# Nanobody substitutions against an archaeal HEPN domain protein

The target is a HEPN domain-containing protein from Archaea.

Target sequence: MGSAQLAVENYAKAVIAYFRVPSWSHDPSGELLSLLGSIPADAQREAAELADIAKTLAPEHGRATYGEPERGLLPWEVYTRSDAERALELARAASRLTALILSKLGIDP

Starting nanobody (VHH), numbered sequentially rather than by an antibody scheme: QLQLVESGGGLVQAGGSMRLSCAASRNIGLYKMGWHRQAPGKQRELVAKIVGGHGLYADSVKGRFTISRDNTKNTVYLQMNSLKVEDTAVYYCAAVNMKTDRYYWGQGTQVTVSS

The predicted pose of the binder on its target:
């Protein structure tokens, strides 16, 4: 399980590294989303999807919507250890998205 | 503002199938999309969400429900098979702006599963 998270973390950071030194965070999604305007328009959706995968697999993320519910505010990010197959599927998706984004940035994957 | 409109709910017998649709008022490519439900007397719960083109599901619906997205129609679907009485609930489409974390909810559509 941790292998899929680490792979996706590194994929997102590979894209960030084109622009700057990535932070030490295990959740690079916010940094990647901040760079969307610098990513070619035909890869921005893919970068947003990569960020979403990275956030989904990151430890203890998504808590901003958790806690005492305001009406209609419910936990969004739920993930269990029994989803190992799903984690592998997400890691493969992240690999494909990263290759496409890097190609659009002019980097041969 | 993003608006979400659910449709497809209604009455169905246990064991049956139903497909819900969620039409969005604009492009959903930078939104996280999912379905929640609220049964009578219970808290609203996440049922399914799309991440990286794949569906993630609550344990209670795995293998029976399928979430999908059609970006050309800005529409998200929930295919519900092998329905059980305990699936009776108001189903809500939800979207979260990936940049701002702002939530958007539809009005809900009632699904009633009779035995």
């Amino acid at each position: 399980m941790g292998s899929a998270q680490l792979a996706v973390e590194n994929y997102a950071k590979a894209v960030i590294a084109y622009f700057r030194v990535p932070s030490w965070s295990h959740d690079p999604s916010g940094e990647l989303l901040s760079l969307l305007g610098s990513i070619p328009a035909d890869a921005q959706r893919e970068a947003a999807e990569l960020a979403d995968i990275a956030k989904t697999l990151a430890p203890e993320h998504g808590r901003a919507t958790y806690g005492e519910p305001e009406r209609g505010l419910l936990p969004w990010e739920v993930y269990t250890r029994s989803d190992a197959e799903r984690a592998l599927e997400l890691a493969r998706a992240a690999s494909r998205l990263t290759a496409l984004i890097l190609s659009k940035l002019g980097i041969d994957p | 503002q993003l608006q979400l409109v659910e449709s497809g709910g209604g009455l169905v017998q246990a064991g049956g199938s139903m497909r819900l649709s969620c039409a969005a008022s604009r492009n959903i490519g930078l939104y996280k999309m999912g379905w929640h439900r609220q049964a009578p007397g219970k808290q609203r719960e996440l049922v399914a969400k799309i991440v990286g083109g794949h569906g993630l599901y609550a344990d209670s619906v795995k293998g029976r429900f399928t979430i999908s997205r059609d970006n050309t129609k800005n529409t998200v679907y929930l295919q519900m098979n092998s329905l059980k009485v305990e699936d009776t609930a108001v189903y809500y489409c939800a979207a979260v702006n990936m940049k701002t974390d702002r939530y958007y909810w539809g009005q809900g559509t009632q699904v009633t599963v009779s035995s």

All structures and outcomes here are computed predictions, and none has been tested experimentally.

## The CDR loops around target Asp52 and Trp76

Round 1 tests Lys32→Tyr in CDR1. The lysine lies against target Asp52 and Trp76 and forms a salt bridge with Glu77, though it also sits near the target's positive Lys55. The calculation disfavors the substitution. The variant cannot be placed reliably on the target, so the reason is a guess: removing a positive charge beside two acids may cost more than a ring adds.

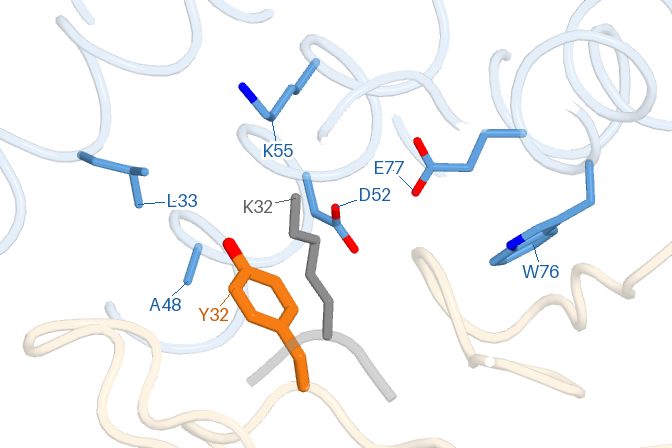
Lys32→Tyr, with the old side chain gray, the new one orange, and target residues including Asp52, Trp76 and Glu77 blue. Here and below, any dashes link polar atoms that lie close in one sampled model; the text counts only contacts that most of the models share.

Round 2 tries Val51→Leu in CDR2, where valine touches target Asp52, Ile53, Thr56 and Leu90. It scores about level with the parent sequence, meaning the best design so far, and is not kept. Leucine meets the same residues, while binder Lys49 loses its salt bridge to target Glu77. The patch seems to tolerate a larger aliphatic group without rewarding it.

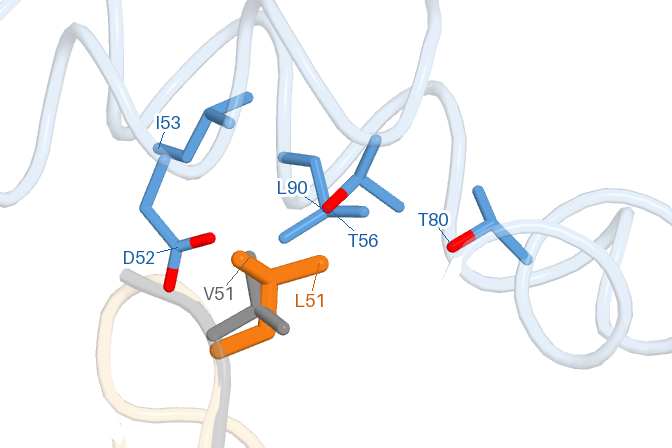
Val51→Leu beside target Asp52, Ile53, Thr56 and Leu90.

Round 3 changes that same valine with Val51→Glu. This variant scores below the parent sequence, and no dependable binding mode emerges. A carboxylate is probably a poor match for a partly hydrophobic patch that already holds the target's acidic Asp52.

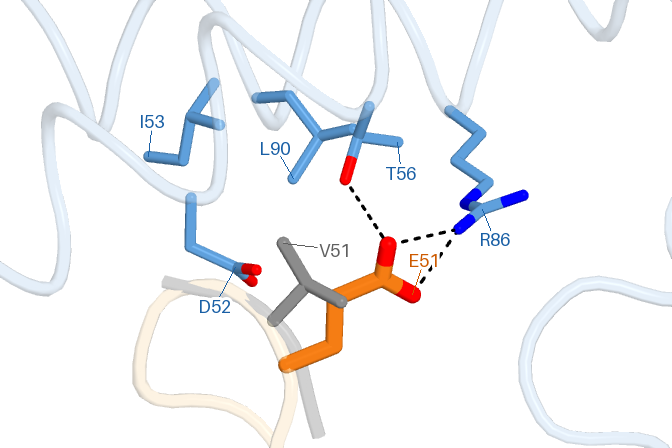
Val51→Glu beside target Asp52, Ile53, Arg86 and Leu90.

Round 4 moves to CDR3 with Val96→Phe, replacing a valine that rests on target Trp76. The result is roughly a tie, so valine stays. The nanobody shifts and the phenylalanine meets target Lys55 instead. Hydrogen bonds form to target Asp52, Thr56 and Arg86, but binder His54 leaves target Glu89 and Leu90, so gains and losses may cancel.

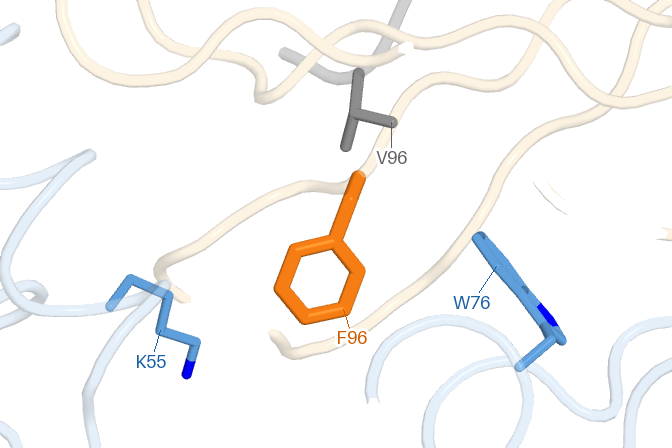
Val96→Phe with target Lys55 and Trp76.

In round 5, Gly34→Ala adds a methyl group to a CDR1 residue that only grazes target Trp76. The calculation has no real preference, and the parent sequence stands. Alanine does contact the indole, but binder His54 loses target Glu89, perhaps offsetting a small gain.

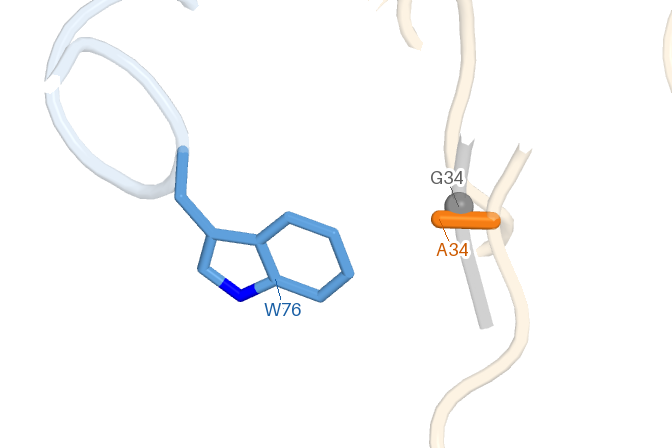
Gly34→Ala next to target Trp76.

Round 6 makes Lys49→Arg in CDR2. The lysine leans on target Trp76 and pairs with Glu77. Arginine is strongly favored, and this variant becomes the parent sequence. It keeps both contacts and adds a salt bridge to target Asp52. Its longer reach and broad guanidinium group probably let it span two acids where lysine serves only one.

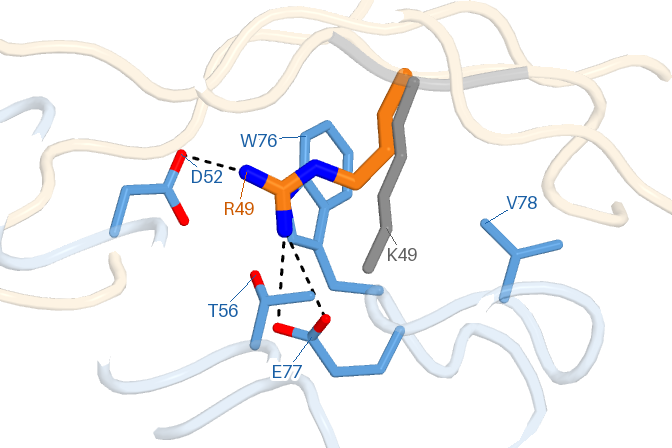
Lys49→Arg among target Asp52, Thr56, Trp76 and Glu77.

Round 7 combines Arg49→Tyr + Gly52→Ile, replacing that bridging arginine and a CDR2 glycine that lightly brushes target Glu49, Ile53 and Ala93. The pair scores far below the parent sequence and yields no trustworthy complex. Lost salt bridges, crowding at the glycine site, or both could be responsible.

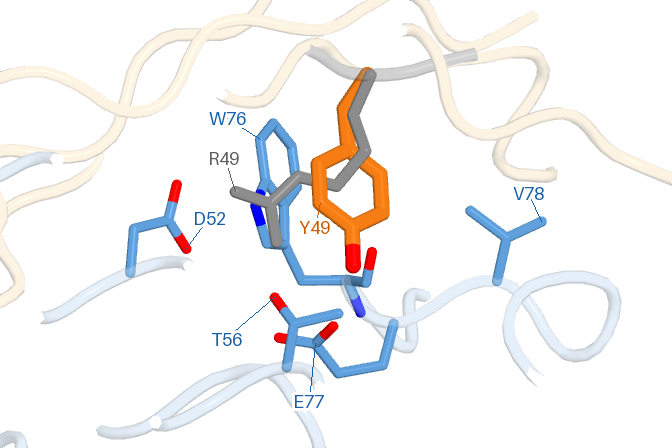
Arg49→Tyr, with the variant overlaid on the earlier pose, near target Asp52, Trp76 and Glu77.

## CDR1 and CDR2 along the target helices

Round 8 tests Gly29→Leu in CDR1, where glycine makes only marginal contact with target Arg45. The outcome is essentially unchanged, so glycine remains. Leucine reaches target Arg45 and Ala48, while binder Met98 gives up target Ala48 and picks up Lys55. The substitution appears to redistribute packing more than improve it.

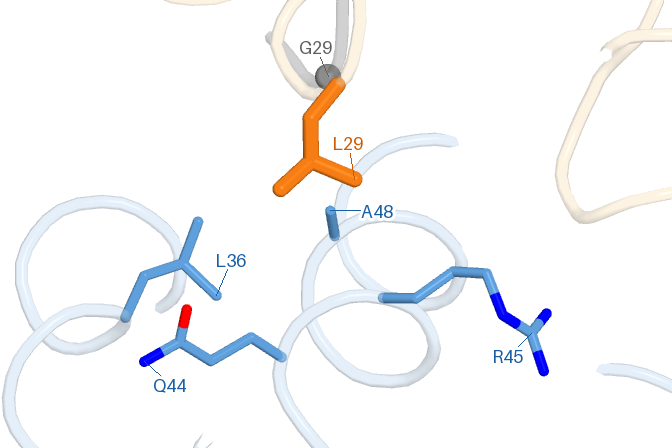
Gly29→Leu, with the old binder overlaid on the new pose, near target Gln44, Arg45 and Ala48.

Round 9 tries His54→Val in CDR2, where histidine sits against target Glu89 and Leu90. The variant scores above the parent sequence and is carried forward. Valine has the same partners, so the contacts alone do not explain the gain. A compact nonpolar group may simply suit the leucine and the aliphatic stem of the glutamate better.

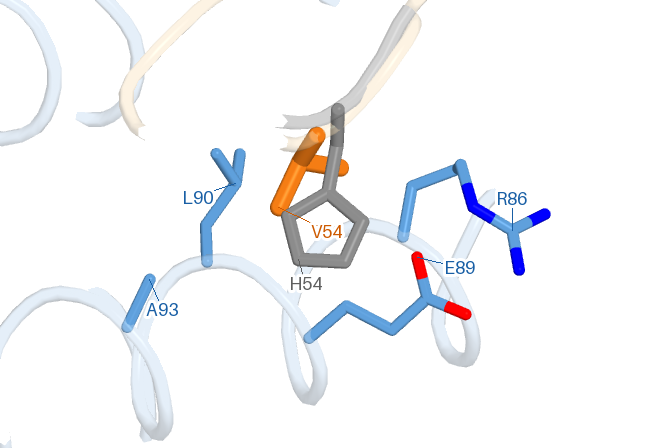
His54→Val beside target Arg86, Glu89, Leu90 and Ala93.

Round 10 makes Gly52→Phe at the glycine that skims target Glu49, Ile53 and Ala93. The calculation strongly disfavors it, even though the ring makes contact with target Glu49, Ala93 and Leu97. The loop may need glycine's backbone flexibility, or the close approach possible without a side chain.

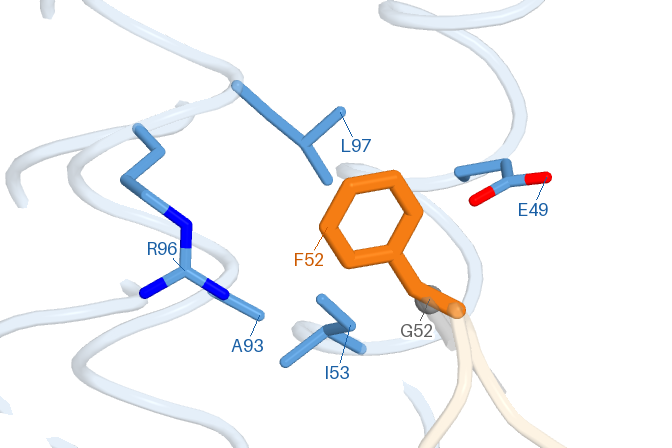
Gly52→Phe among target Glu49, Ile53, Ala93 and Leu97.

## Target Glu49, Asp52 and the Trp76 loop

Round 11 pairs Val96→Leu + Met98→Tyr in CDR3. The valine touches target Trp76, and the methionine lies over target Ala48 and Asp52. The combination is favored and becomes the parent sequence. Both new residues keep those contacts, and Tyr98 adds a hydrogen bond to target Asp52.

Elsewhere, binder Leu30 reaches target Gln44, while target Glu49 gains packing from binder Val51 and a hydrogen bond from the binder's Gly52 backbone. Binder Lys32 lets go of target Asp52 and Glu77. The loops may be settling better against the helix, but this round cannot divide the credit between the substitutions.

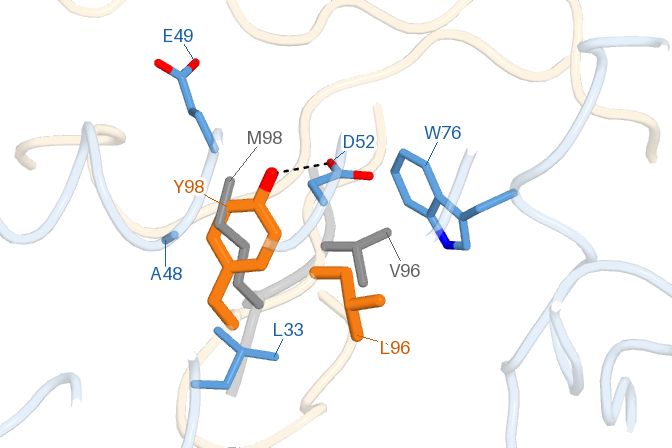
Val96→Leu + Met98→Tyr with target Ala48, Glu49, Asp52 and Trp76.

Round 12 tests Arg49→Lys. Here the arginine bridges target Asp52 and Glu77, lies against Trp76, and hydrogen-bonds to Thr56 and the Trp76 backbone. Lysine scores below the parent sequence. It retains only the Trp76 interactions, and binder Val51 and Gly52 lose target Glu49. Binder Lys32 takes over a salt bridge to target Asp52, apparently without making up the difference. As in round 6, arginine's ability to engage several partners seems to matter.

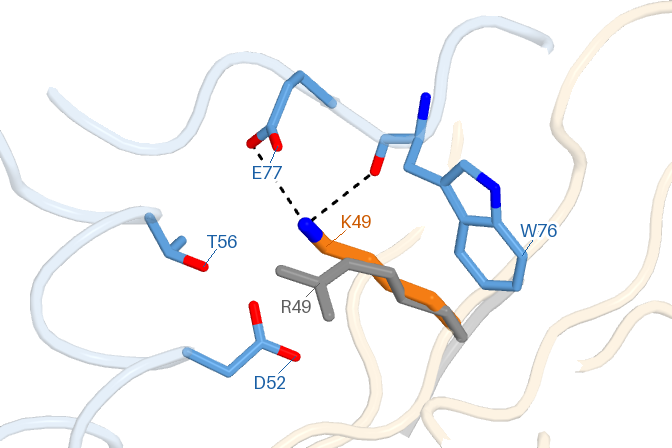
Arg49→Lys among target Asp52, Thr56, Trp76 and Glu77.

Round 13 applies Gly52→Ile alone, at a glycine whose backbone now hydrogen-bonds to target Glu49. The variant falls far below the parent sequence. Isoleucine touches target Glu49 and Leu97, and binder Arg69 gains a salt bridge to that glutamate, but the backbone bond disappears. Together with round 10, this suggests that bulk here disturbs how CDR2 sits, whatever contacts it adds.

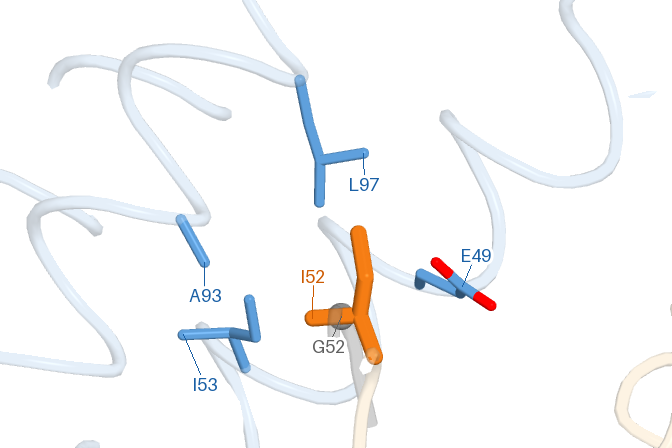
Gly52→Ile among target Glu49, Ile53, Ala93 and Leu97.

Round 14 combines Lys32→Ser + Arg49→Lys. The original lysine rests on target Trp76, and the arginine holds target Asp52, Thr56, Trp76 and Glu77. This pair is strongly disfavored by the calculation. Ser32 scarcely reaches target Asp52, Lys49 keeps only its packing with target Trp76, and binder His36 loses that tryptophan. The drop exceeds that of round 12, plausibly because serine cannot supply the fallback salt bridge that Lys32 offers there.

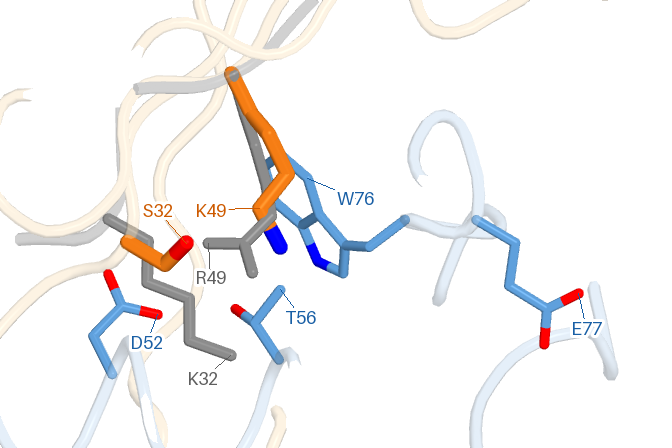
Lys32→Ser + Arg49→Lys with target Asp52, Thr56, Trp76 and Glu77.

## CDR2 and CDR3 across the binding face

Round 15 tries Val51→Ile + Tyr103→Asp. The valine contacts target Glu49, Asp52 and Ile53, while the CDR3 tyrosine touches target Leu73 and Trp76 and hydrogen-bonds to the latter. The variant scores about even with the parent sequence and is not adopted. Isoleucine keeps target Asp52 and Ile53, but the new aspartate finds no lasting partner. Either the tyrosine matters less than its contacts suggest, or isoleucine compensates for its loss.

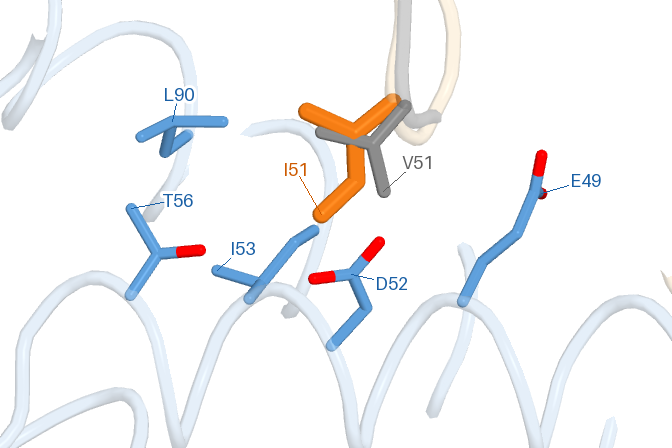
Val51→Ile beside target Glu49, Asp52 and Ile53.

Round 16 makes Leu56→Trp in CDR2, where leucine lies along target Arg86. Tryptophan scores far below the parent sequence. It contacts target Thr80 instead, and although some interactions form elsewhere, binder Leu46, Arg49 and Val51 lose their links to target Val78, Thr56 and Glu49, respectively. Accommodating the large ring probably pulls the surrounding interface out of alignment.

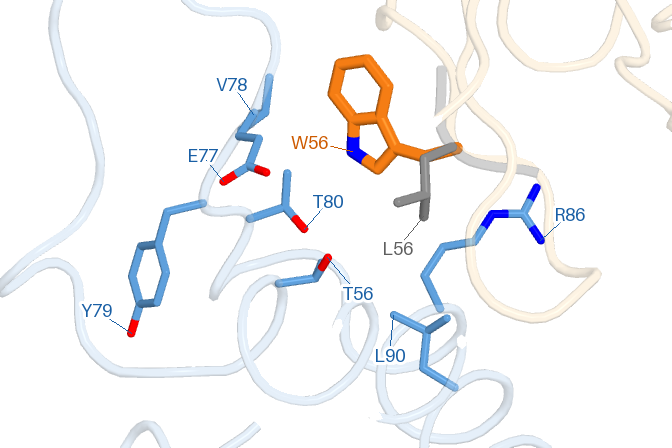
Leu56→Trp near target Thr56, Val78, Thr80 and Arg86.

Round 17 tests Ala95→Arg at a CDR3 alanine in faint contact with target Trp76. The calculation disfavors it heavily and gives no reliable placement. A long, charged side chain may not fit at the base of this loop, though there are no contacts to confirm that.

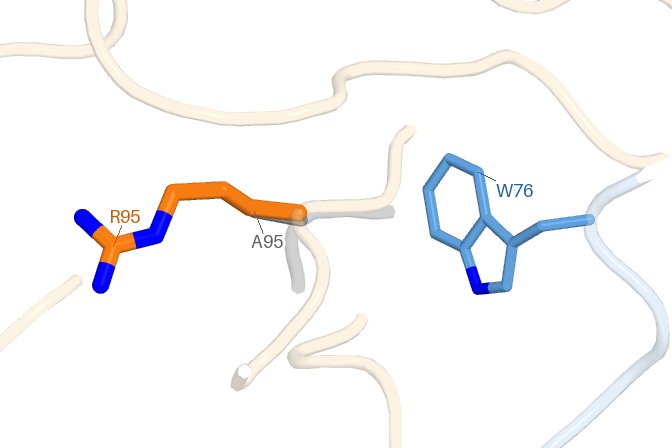
Ala95→Arg, with the variant overlaid on the earlier pose, near target Trp76.

Round 18 tries Tyr98→Leu. The tyrosine covers target Ala48 and Asp52 and hydrogen-bonds to the aspartate. The substitution scores below the parent sequence. Leucine touches both residues and also target Leu33, but cannot form the hydrogen bond, and the contacts with target Gln44 and Glu49 gained in round 11 vanish. Since binder Leu96 is still present, tyrosine appears to contribute in its own right.

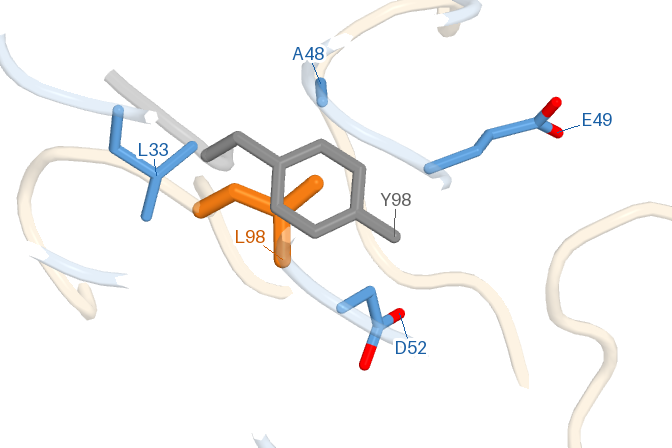
Tyr98→Leu with target Leu33, Ala48, Glu49 and Asp52.

## The interface as a whole

The best design is the round 11 variant, carrying Lys49→Arg + His54→Val + Val96→Leu + Met98→Tyr. It scores far above the starting nanobody, and its interface is predicted with confidence.

Final sequence: QLQLVESGGGLVQAGGSMRLSCAASRNIGLYKMGWHRQAPGKQRELVARIVGGVGLYADSVKGRFTISRDNTKNTVYLQMNSLKVEDTAVYYCAALNYKTDRYYWGQGTQVTVSS

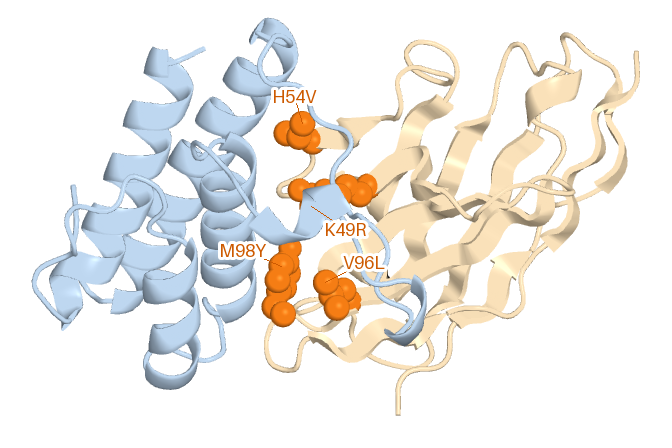
The final complex, with the target pale blue, the binder pale orange, and side chains that differ from the start as orange spheres.

The predictions favor a binder that surrounds target Trp76 and satisfies the nearby acids. Binder Lys32, His36, Leu46, Arg49, Ala94, Leu96 and Tyr103 all gather around that tryptophan. Arginine at binder position 49 has the clearest support, probably because it also ties together target Asp52 and Glu77. The separate value of Leu96 is untested, and Tyr103 may be replaceable.

Along the helices, the calculation prefers tyrosine at binder position 98 to pack and hydrogen-bond, a modest aliphatic residue at 51, valine over histidine at 54, and leucine over tryptophan at 56. It also prefers glycine at 52, whose backbone meets target Glu49, and keeping lysine at 32.

For predicted binding, the things to avoid are bulky side chains at binder positions 52 and 56, glutamate at 51, arginine at 95, and the loss of Arg49. Extra contact alone is a poor guide on this surface, since the favored substitutions all keep their existing partners, while several that reach new ones score level or worse.